Designing a minibinder against a Bacteroidales competence protein

Target, a competence protein from Bacteroidales (possibly a single domain of it): MASILECIFDLIAPRTCYICGRRLHTSEHVICTSCNIHLPRTYYWQDPYENEMAKLFWAKIPIERAAALFYYQGHAPASQIIYNLKYDNHPTIGYHMGIMTALEFSKNHFFDDIDCIIPVPLSWSRKLKRGYNQSNEIAKGIQEVTGIRVEEHIVKRTKFKSSQTHKGRWGREENVRGLFKLTHPEKVRGKHILLIDDICTTGATMVSCGKEIAKAGNVKISILTLGYSKG

Starting minibinder: MQKFEIELARQDDDERLELRVTVTDDDGNEYDVTAFLELKAYEDDPDSYYYDVVRLESEKSLSPIDVRRLKAALRRFAYYLSQ

Here is the predicted structure of the unmutated complex.
Amino acid sequence: MASILECIFDLIAPRTCYICGRRLHTSEHVICTSCNIHLPRTYYWQDPYENEMAKLFWAKIPIERAAALFYYQGHAPASQIIYNLKYDNHPTIGYHMGIMTALEFSKNHFFDDIDCIIPVPLSWSRKLKRGYNQSNEIAKGIQEVTGIRVEEHIVKRTKFKSSQTHKGRWGREENVRGLFKLTHPEKVRGKHILLIDDICTTGATMVSCGKEIAKAGNVKISILTLGYSKG
Amino acid sequence: MQKFEIELARQDDDERLELRVTVTDDDGNEYDVTAFLELKAYEDDPDSYYYDVVRLESEKSLSPIDVRRLKAALRRFAYYLSQ
């Protein structure tokens, strides 16, 4: 449930739909009912083990479930949700999209046996530019619906890519190494964690983060994003 | 929710795994499943590999959702076995 202060603020400041631009009714927070109905939903939460997104992670991390709310295409109307989340400094978008996603996914028990939510950390330069981590806001919205605690400090993004340009003996560039550091393995060891980000494309970021978390041992990982973009 | 205990039953080569699964159902009854996994290359990165579950031999019928959950558990077992 949103706080009383958040409800009062929403009533005073007029809000418009981030997809079509029309004014929102008081029961609408980010997108109007029409745009919500037409959102190009993936429905991956109805088969969260073996959908196209989940398969990106097979053998790469100890994956359990993966889903995204909608298909992301850069010029499609729904892409405005991601653009406004990233570039117009609207942290309430992430929060309310997190609530909406959690309500939808809960219908298929997506959050069963998940111990904590870990938002993918933003790089230092992007956090400074944006003023917030959009994945944190999505995670807070999911926490509001599910009651599952958000843990913001278990994994950190490194400030320097320590070996991104160093090739191994066999010539393969390992651009995923050194992006993340597990700082509190005791909090995830033996646990089922939910990784959150705004969009999934190749899965490379989630694989890098998930591999670092898996170092704690006996970890189960589920993944949730707002958007999924087929490569 | 059913629980799965997984162990390596047989591996004659690097490309195939035979895993033994003891399933405990919601009532506490146990039964066995034998799982066969084959090493497959990723379509978009043929130098990367994963074990695909190609066959399940079960003493009892598994619901479609329990098959999905079992396959996920088998893939995680194979992931940690290969670490």

All structures and binding effects described here are computed, and none has been measured.

Step 1. Y80E is predicted to bind worse than the starting design. Tyr80, on the binder's helix, rests against the target's Pro62 and Asn218 and hydrogen-bonds to the backbone of Val219. Glutamate gives no reliable model of the complex, which suggests that a flexible, charged side chain cannot stand in for the aromatic ring. The starting design remains the template.

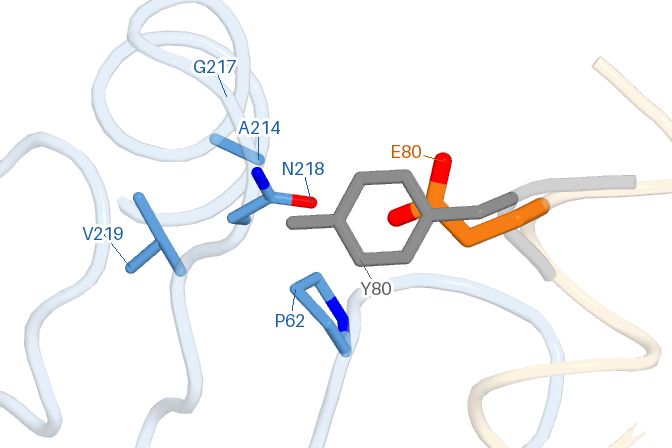
Y80E, with the old side chain in gray, the new one in orange, and target residues, including Pro62, Asn218 and Val219, in blue. In every panel, a dashed line is a polar contact in that particular model; some don't hold up in repeat predictions, and the text doesn't count them.

Step 2. With D44S, predicted binding is improved. Neither aspartate nor serine at this binder loop position makes lasting contact with the target, so the contacts do not explain the gain. Ser44 joins the template.

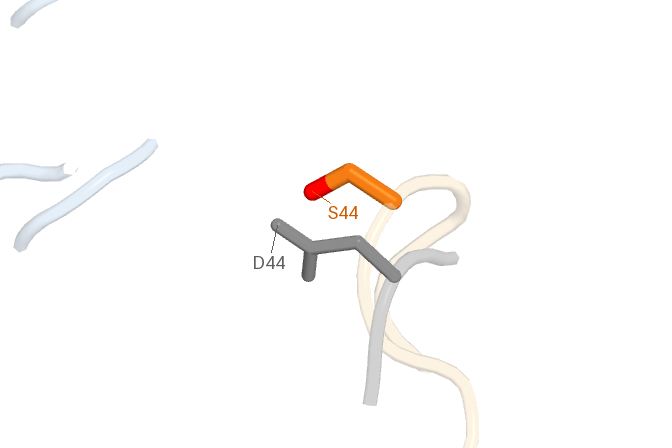
D44S, with no target residue near enough to be drawn.

Step 3. E43P underperforms in silico and is dropped. Binder Glu43 has no stable partner on the target, and proline finds none here. Proline restricts the backbone, so the cost may lie in the shape of the loop as it stands in this template.

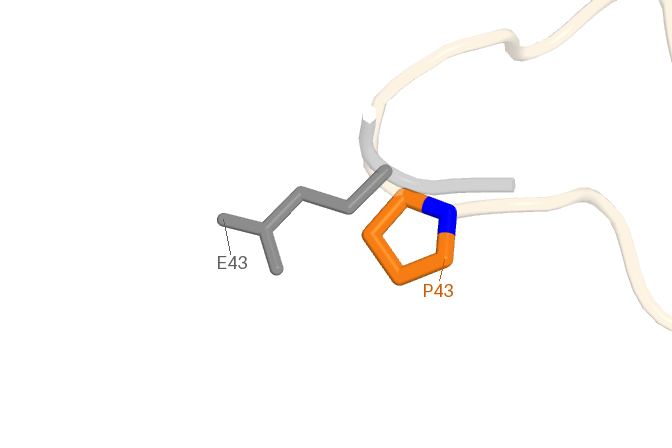
E43P, with no target residue within drawing range.

Step 4. D52S is expected to hurt. The position lies on the binder's fourth strand, and neither side chain engages the target consistently, leaving no obvious cause at the interface. Asp52 stays.

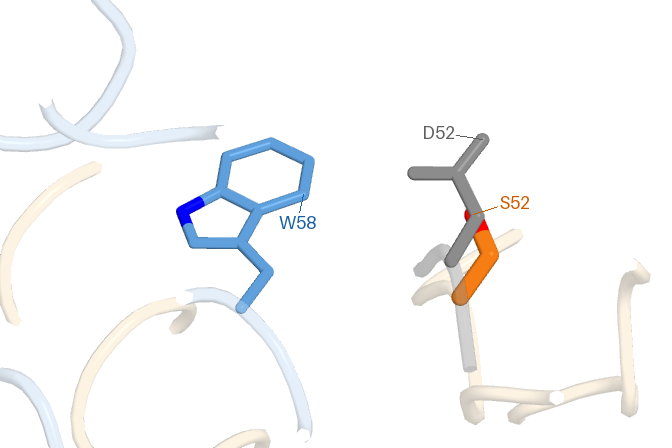
D52S beside the target's Trp58.

Step 5. Y42A/R68K/Y79V is expected to be a weaker binder. In the binder's loop, alanine gives up Tyr42's packing on target Lys60 and its hydrogen bonds to the backbone of Lys55 and Trp58. On the helix, Lys68 keeps the salt bridge to target Asp47 but loses the one to Glu50. Tyr79 covers the target loop from Ala59 to Pro62, whereas the smaller valine reaches only Ala59 and Ile61. Binder Tyr50 picks up contact with Ala59, but the overall thinning of the interface probably outweighs this. No single mutation can be blamed, and the set is discarded.

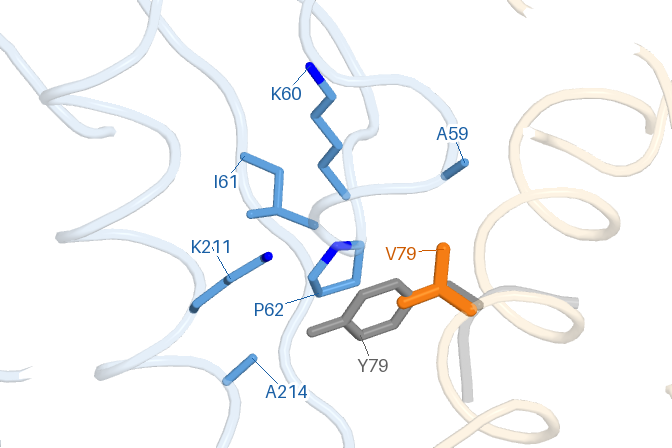
Y79V against the target's Ala59, Lys60, Ile61 and Pro62.

Step 6. For Y80L, predicted binding is sharply reduced. As with glutamate, the complex cannot be modelled with confidence. Hydrophobicity alone seems insufficient beside the target's Pro62 and Asn218, perhaps because leucine lacks a ring's flat face and reach. The template keeps Tyr80.

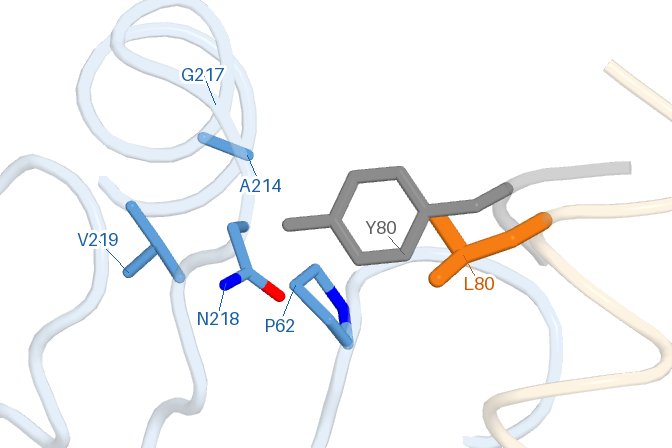
Y80L near the target's Pro62, Asn218 and Val219.

Step 7. D52G is predicted to bind much worse, and no dependable binding mode emerges. Both replacements of binder Asp52 cost something although it has no lasting target contact, so it may support the binder's own structure. Glycine, which tends to destabilize strands, would fit the larger loss. Asp52 is retained.

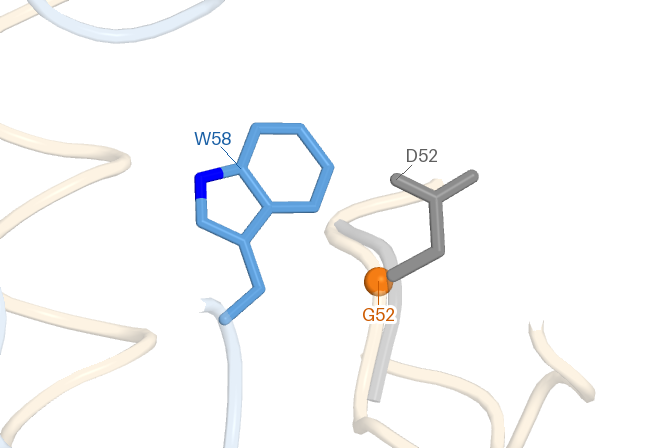
D52G with the target's Trp58 nearby.

Step 8. R68K on its own outperforms the template in silico and is carried forward. Arg68, on the binder's helix, forms salt bridges with target Asp47 and Glu50 and lies against Tyr49 and Glu50. Lysine keeps that packing and the Asp47 bridge but loses the Glu50 bridge. Its positive charge still suits this acidic loop, though the contacts do not show why it does better.

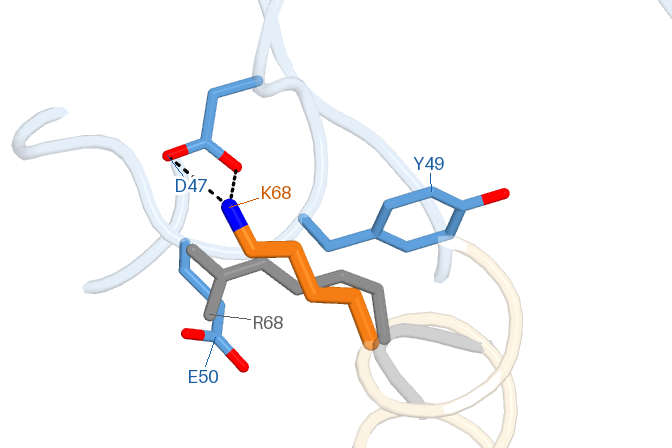
R68K facing the target's Asp47, Tyr49 and Glu50.

Step 9. K71R leaves predicted binding essentially unchanged. Lys71, on the binder's helix, only grazes target Glu50, while the longer arginine forms a salt bridge with it. Binder Tyr42 also gains a hydrogen bond to the backbone of target Lys55. Glu50 already pairs with binder Arg75, which may be why another partner adds little. Lys71 stays.

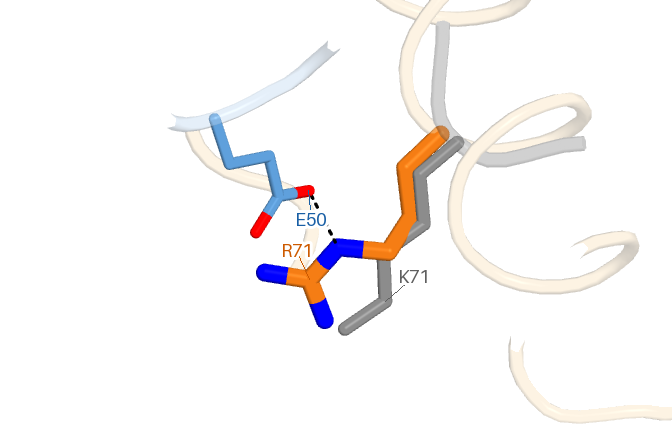
K71R and the target's Glu50.

Step 10. E43P/Y79W/Y80W is predicted to bind worse. Binder Pro43 again finds no partner. Trp79 keeps tyrosine's packing from target Ala59 to Pro62, adds Ala214, and hydrogen-bonds to the backbone of Ala59 and Lys60. Trp80 loses the hydrogen bond to Val219 but spreads over Pro62, Ala214 and Gly217 through Val219. Broader contact does not account for a loss. The proline, unfavorable alone in step 3, may be responsible, but the mutations are not separated here, and none is kept.

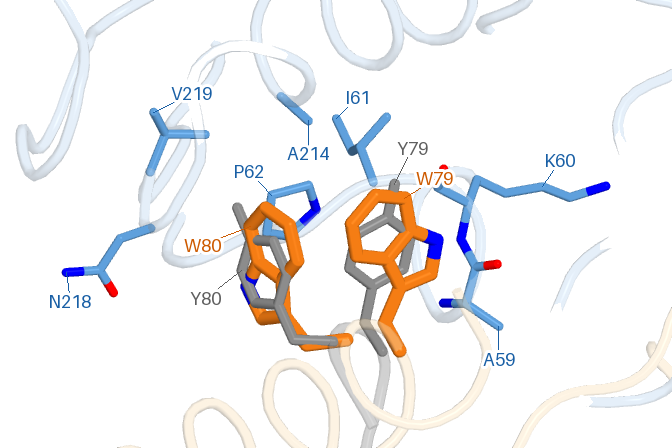
Y79W and Y80W against the target's Ala59 to Pro62, Ala214, Asn218 and Val219.

Step 11. Y42A/Y79W is expected to be a much stronger binder, and it becomes the template. Binder Tyr42 packs on target Trp58 and Lys60 and hydrogen-bonds to the Trp58 backbone, whereas alanine only brushes Ala59. Trp79 gives up tyrosine's contact with Ala59 but reaches Ala214 and hydrogen-bonds to the Lys60 backbone. Target Lys60 also gains a salt bridge and packing with binder Asp45, and a hydrogen bond with binder Ser48. Removing the ring at 42 plausibly lets the loop close around this lysine while tryptophan extends the packing. Both mutations also appear in sets that fare worse, so the credit belongs to the pair.

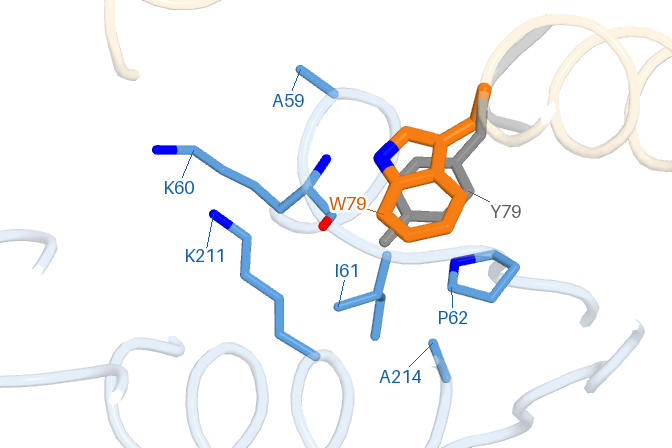
Y79W beside the target's Ala59 to Pro62 and Ala214.

Step 12. R55K makes no appreciable difference to predicted binding. This position on the binder's fourth strand stays out of regular contact with the target, and the swap preserves its charge. The template keeps Arg55.

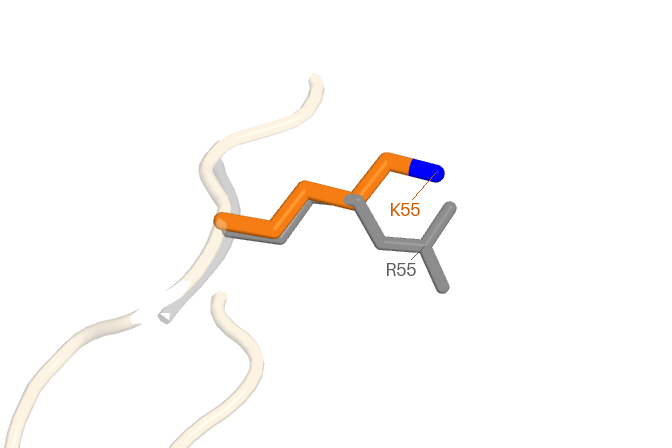
R55K, with no target residue close enough to appear.

Step 13. R10K/E43P/Y80W is expected to help, and all three mutations are carried forward. Position 10, on the binder's first strand, engages the target with neither side chain. Pro43 now packs on target Lys55 and Trp58, and neighboring Ser44 hydrogen-bonds to the Lys55 backbone and touches Leu56. Trp80 again trades the Val219 hydrogen bond for wider packing that takes in Ala214, Gly217 and Val219. Binder Lys68 adds packing on target Asp47, while Ala72 loses touch with target Tyr49 and Trp79 loses its hydrogen bond to Lys60. Unlike in steps 3 and 10, the proline follows Ala42, which may leave room for the loop to settle onto the target's helix. The share of each mutation remains unknown.

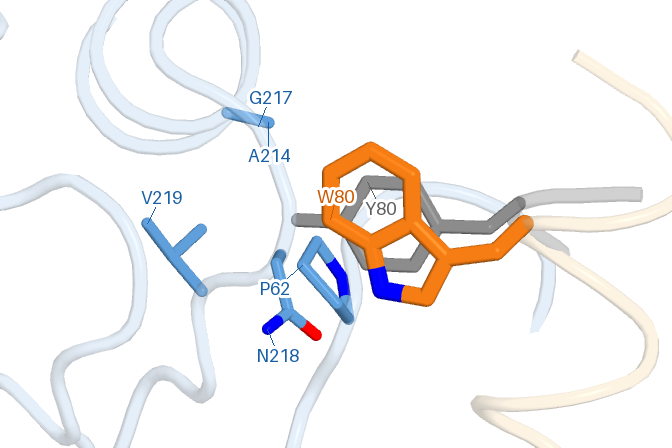
Y80W against the target's Pro62, Ala214, Gly217, Asn218 and Val219.

Step 14. D32L/R55K/K71R performs about the same as the template in silico. Binder strand positions 32 and 55 have no stable target contacts before or after. Arg71 again bridges to target Glu50 with no evident benefit, so the template stands.

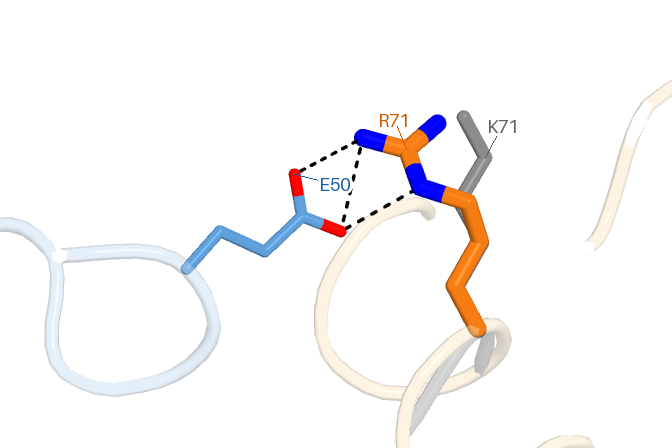
K71R next to the target's Glu50.

Step 15. With Y50H/K71R, predicted binding is greatly reduced, and the pair is rejected. His50, on the binder's fourth strand, still touches target Trp58 and Ala59 as tyrosine does, and Arg71 forms its bridge to Glu50. However, the binder shifts on the target, and its Arg76 loses packing against target Glu64. Because K71R is neutral in steps 9 and 14, histidine is the likely cause: its smaller, more polar ring may seat less well on this hydrophobic patch.

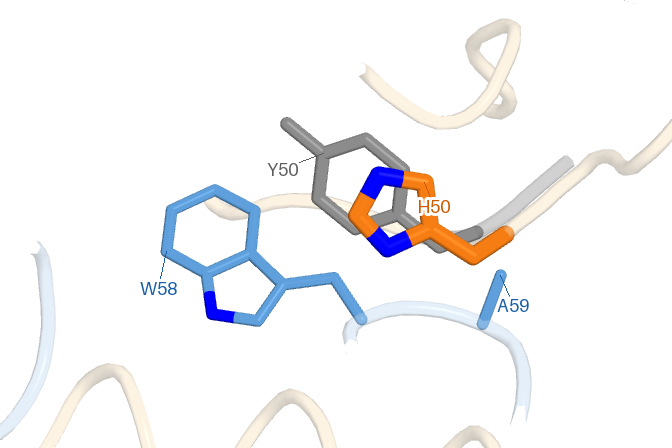
Y50H against the target's Trp58 and Ala59.

The best design is the template from step 13, which carries R10K/Y42A/E43P/D44S/R68K/Y79W/Y80W. Its interface is modelled with confidence, and it is predicted to bind much better than the starting design.

Final minibinder: MQKFEIELAKQDDDERLELRVTVTDDDGNEYDVTAFLELKAAPSDPDSYYYDVVRLESEKSLSPIDVKRLKAALRRFAWWLSQ

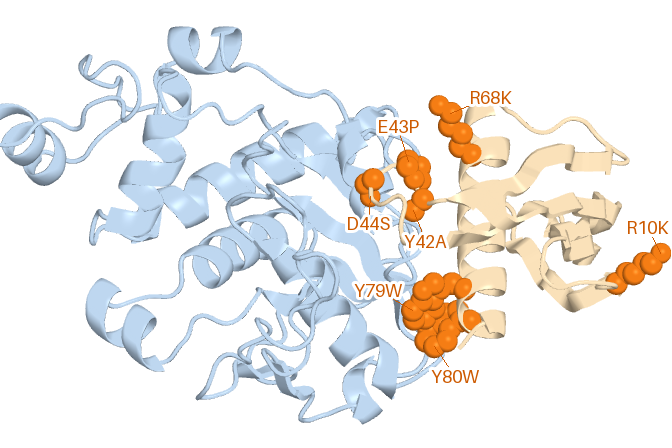
The final complex, with the target in pale blue, the binder in pale orange, and side chains that differ from the start as orange spheres.

The predictions favor large aromatic side chains at binder positions 79 and 80, covering the target's Ala59 to Pro62 loop, Ala214, and Gly217 through Val219. The best design has tryptophan at both, though each was introduced alongside other mutations. They also favor tyrosine at 50, against target Trp58 and Ala59.

Charged contacts surround this aromatic core. Binder Lys68, Arg75 and Arg76 pair with target Asp47, Glu50 and Glu64, respectively, while binder Asp45 and Asp47 meet target Lys60 and Arg172. Of these positions only 68 was varied, and there lysine is preferred to arginine. Binder Ile65, Lys68 and Arg69 also pack around target Tyr49. In the binder's loop, the favored combination is Ala42, Pro43 and Ser44, which lies against the target's Lys55, Leu56 and Trp58.

The predictions argue against glutamate or leucine at binder position 80, serine or glycine at 52, and proline at 43 while Tyr42 remains. Histidine at 50 and, less certainly, valine at 79 also look unfavorable. An extra salt bridge from position 71 to target Glu50 brings no predicted gain.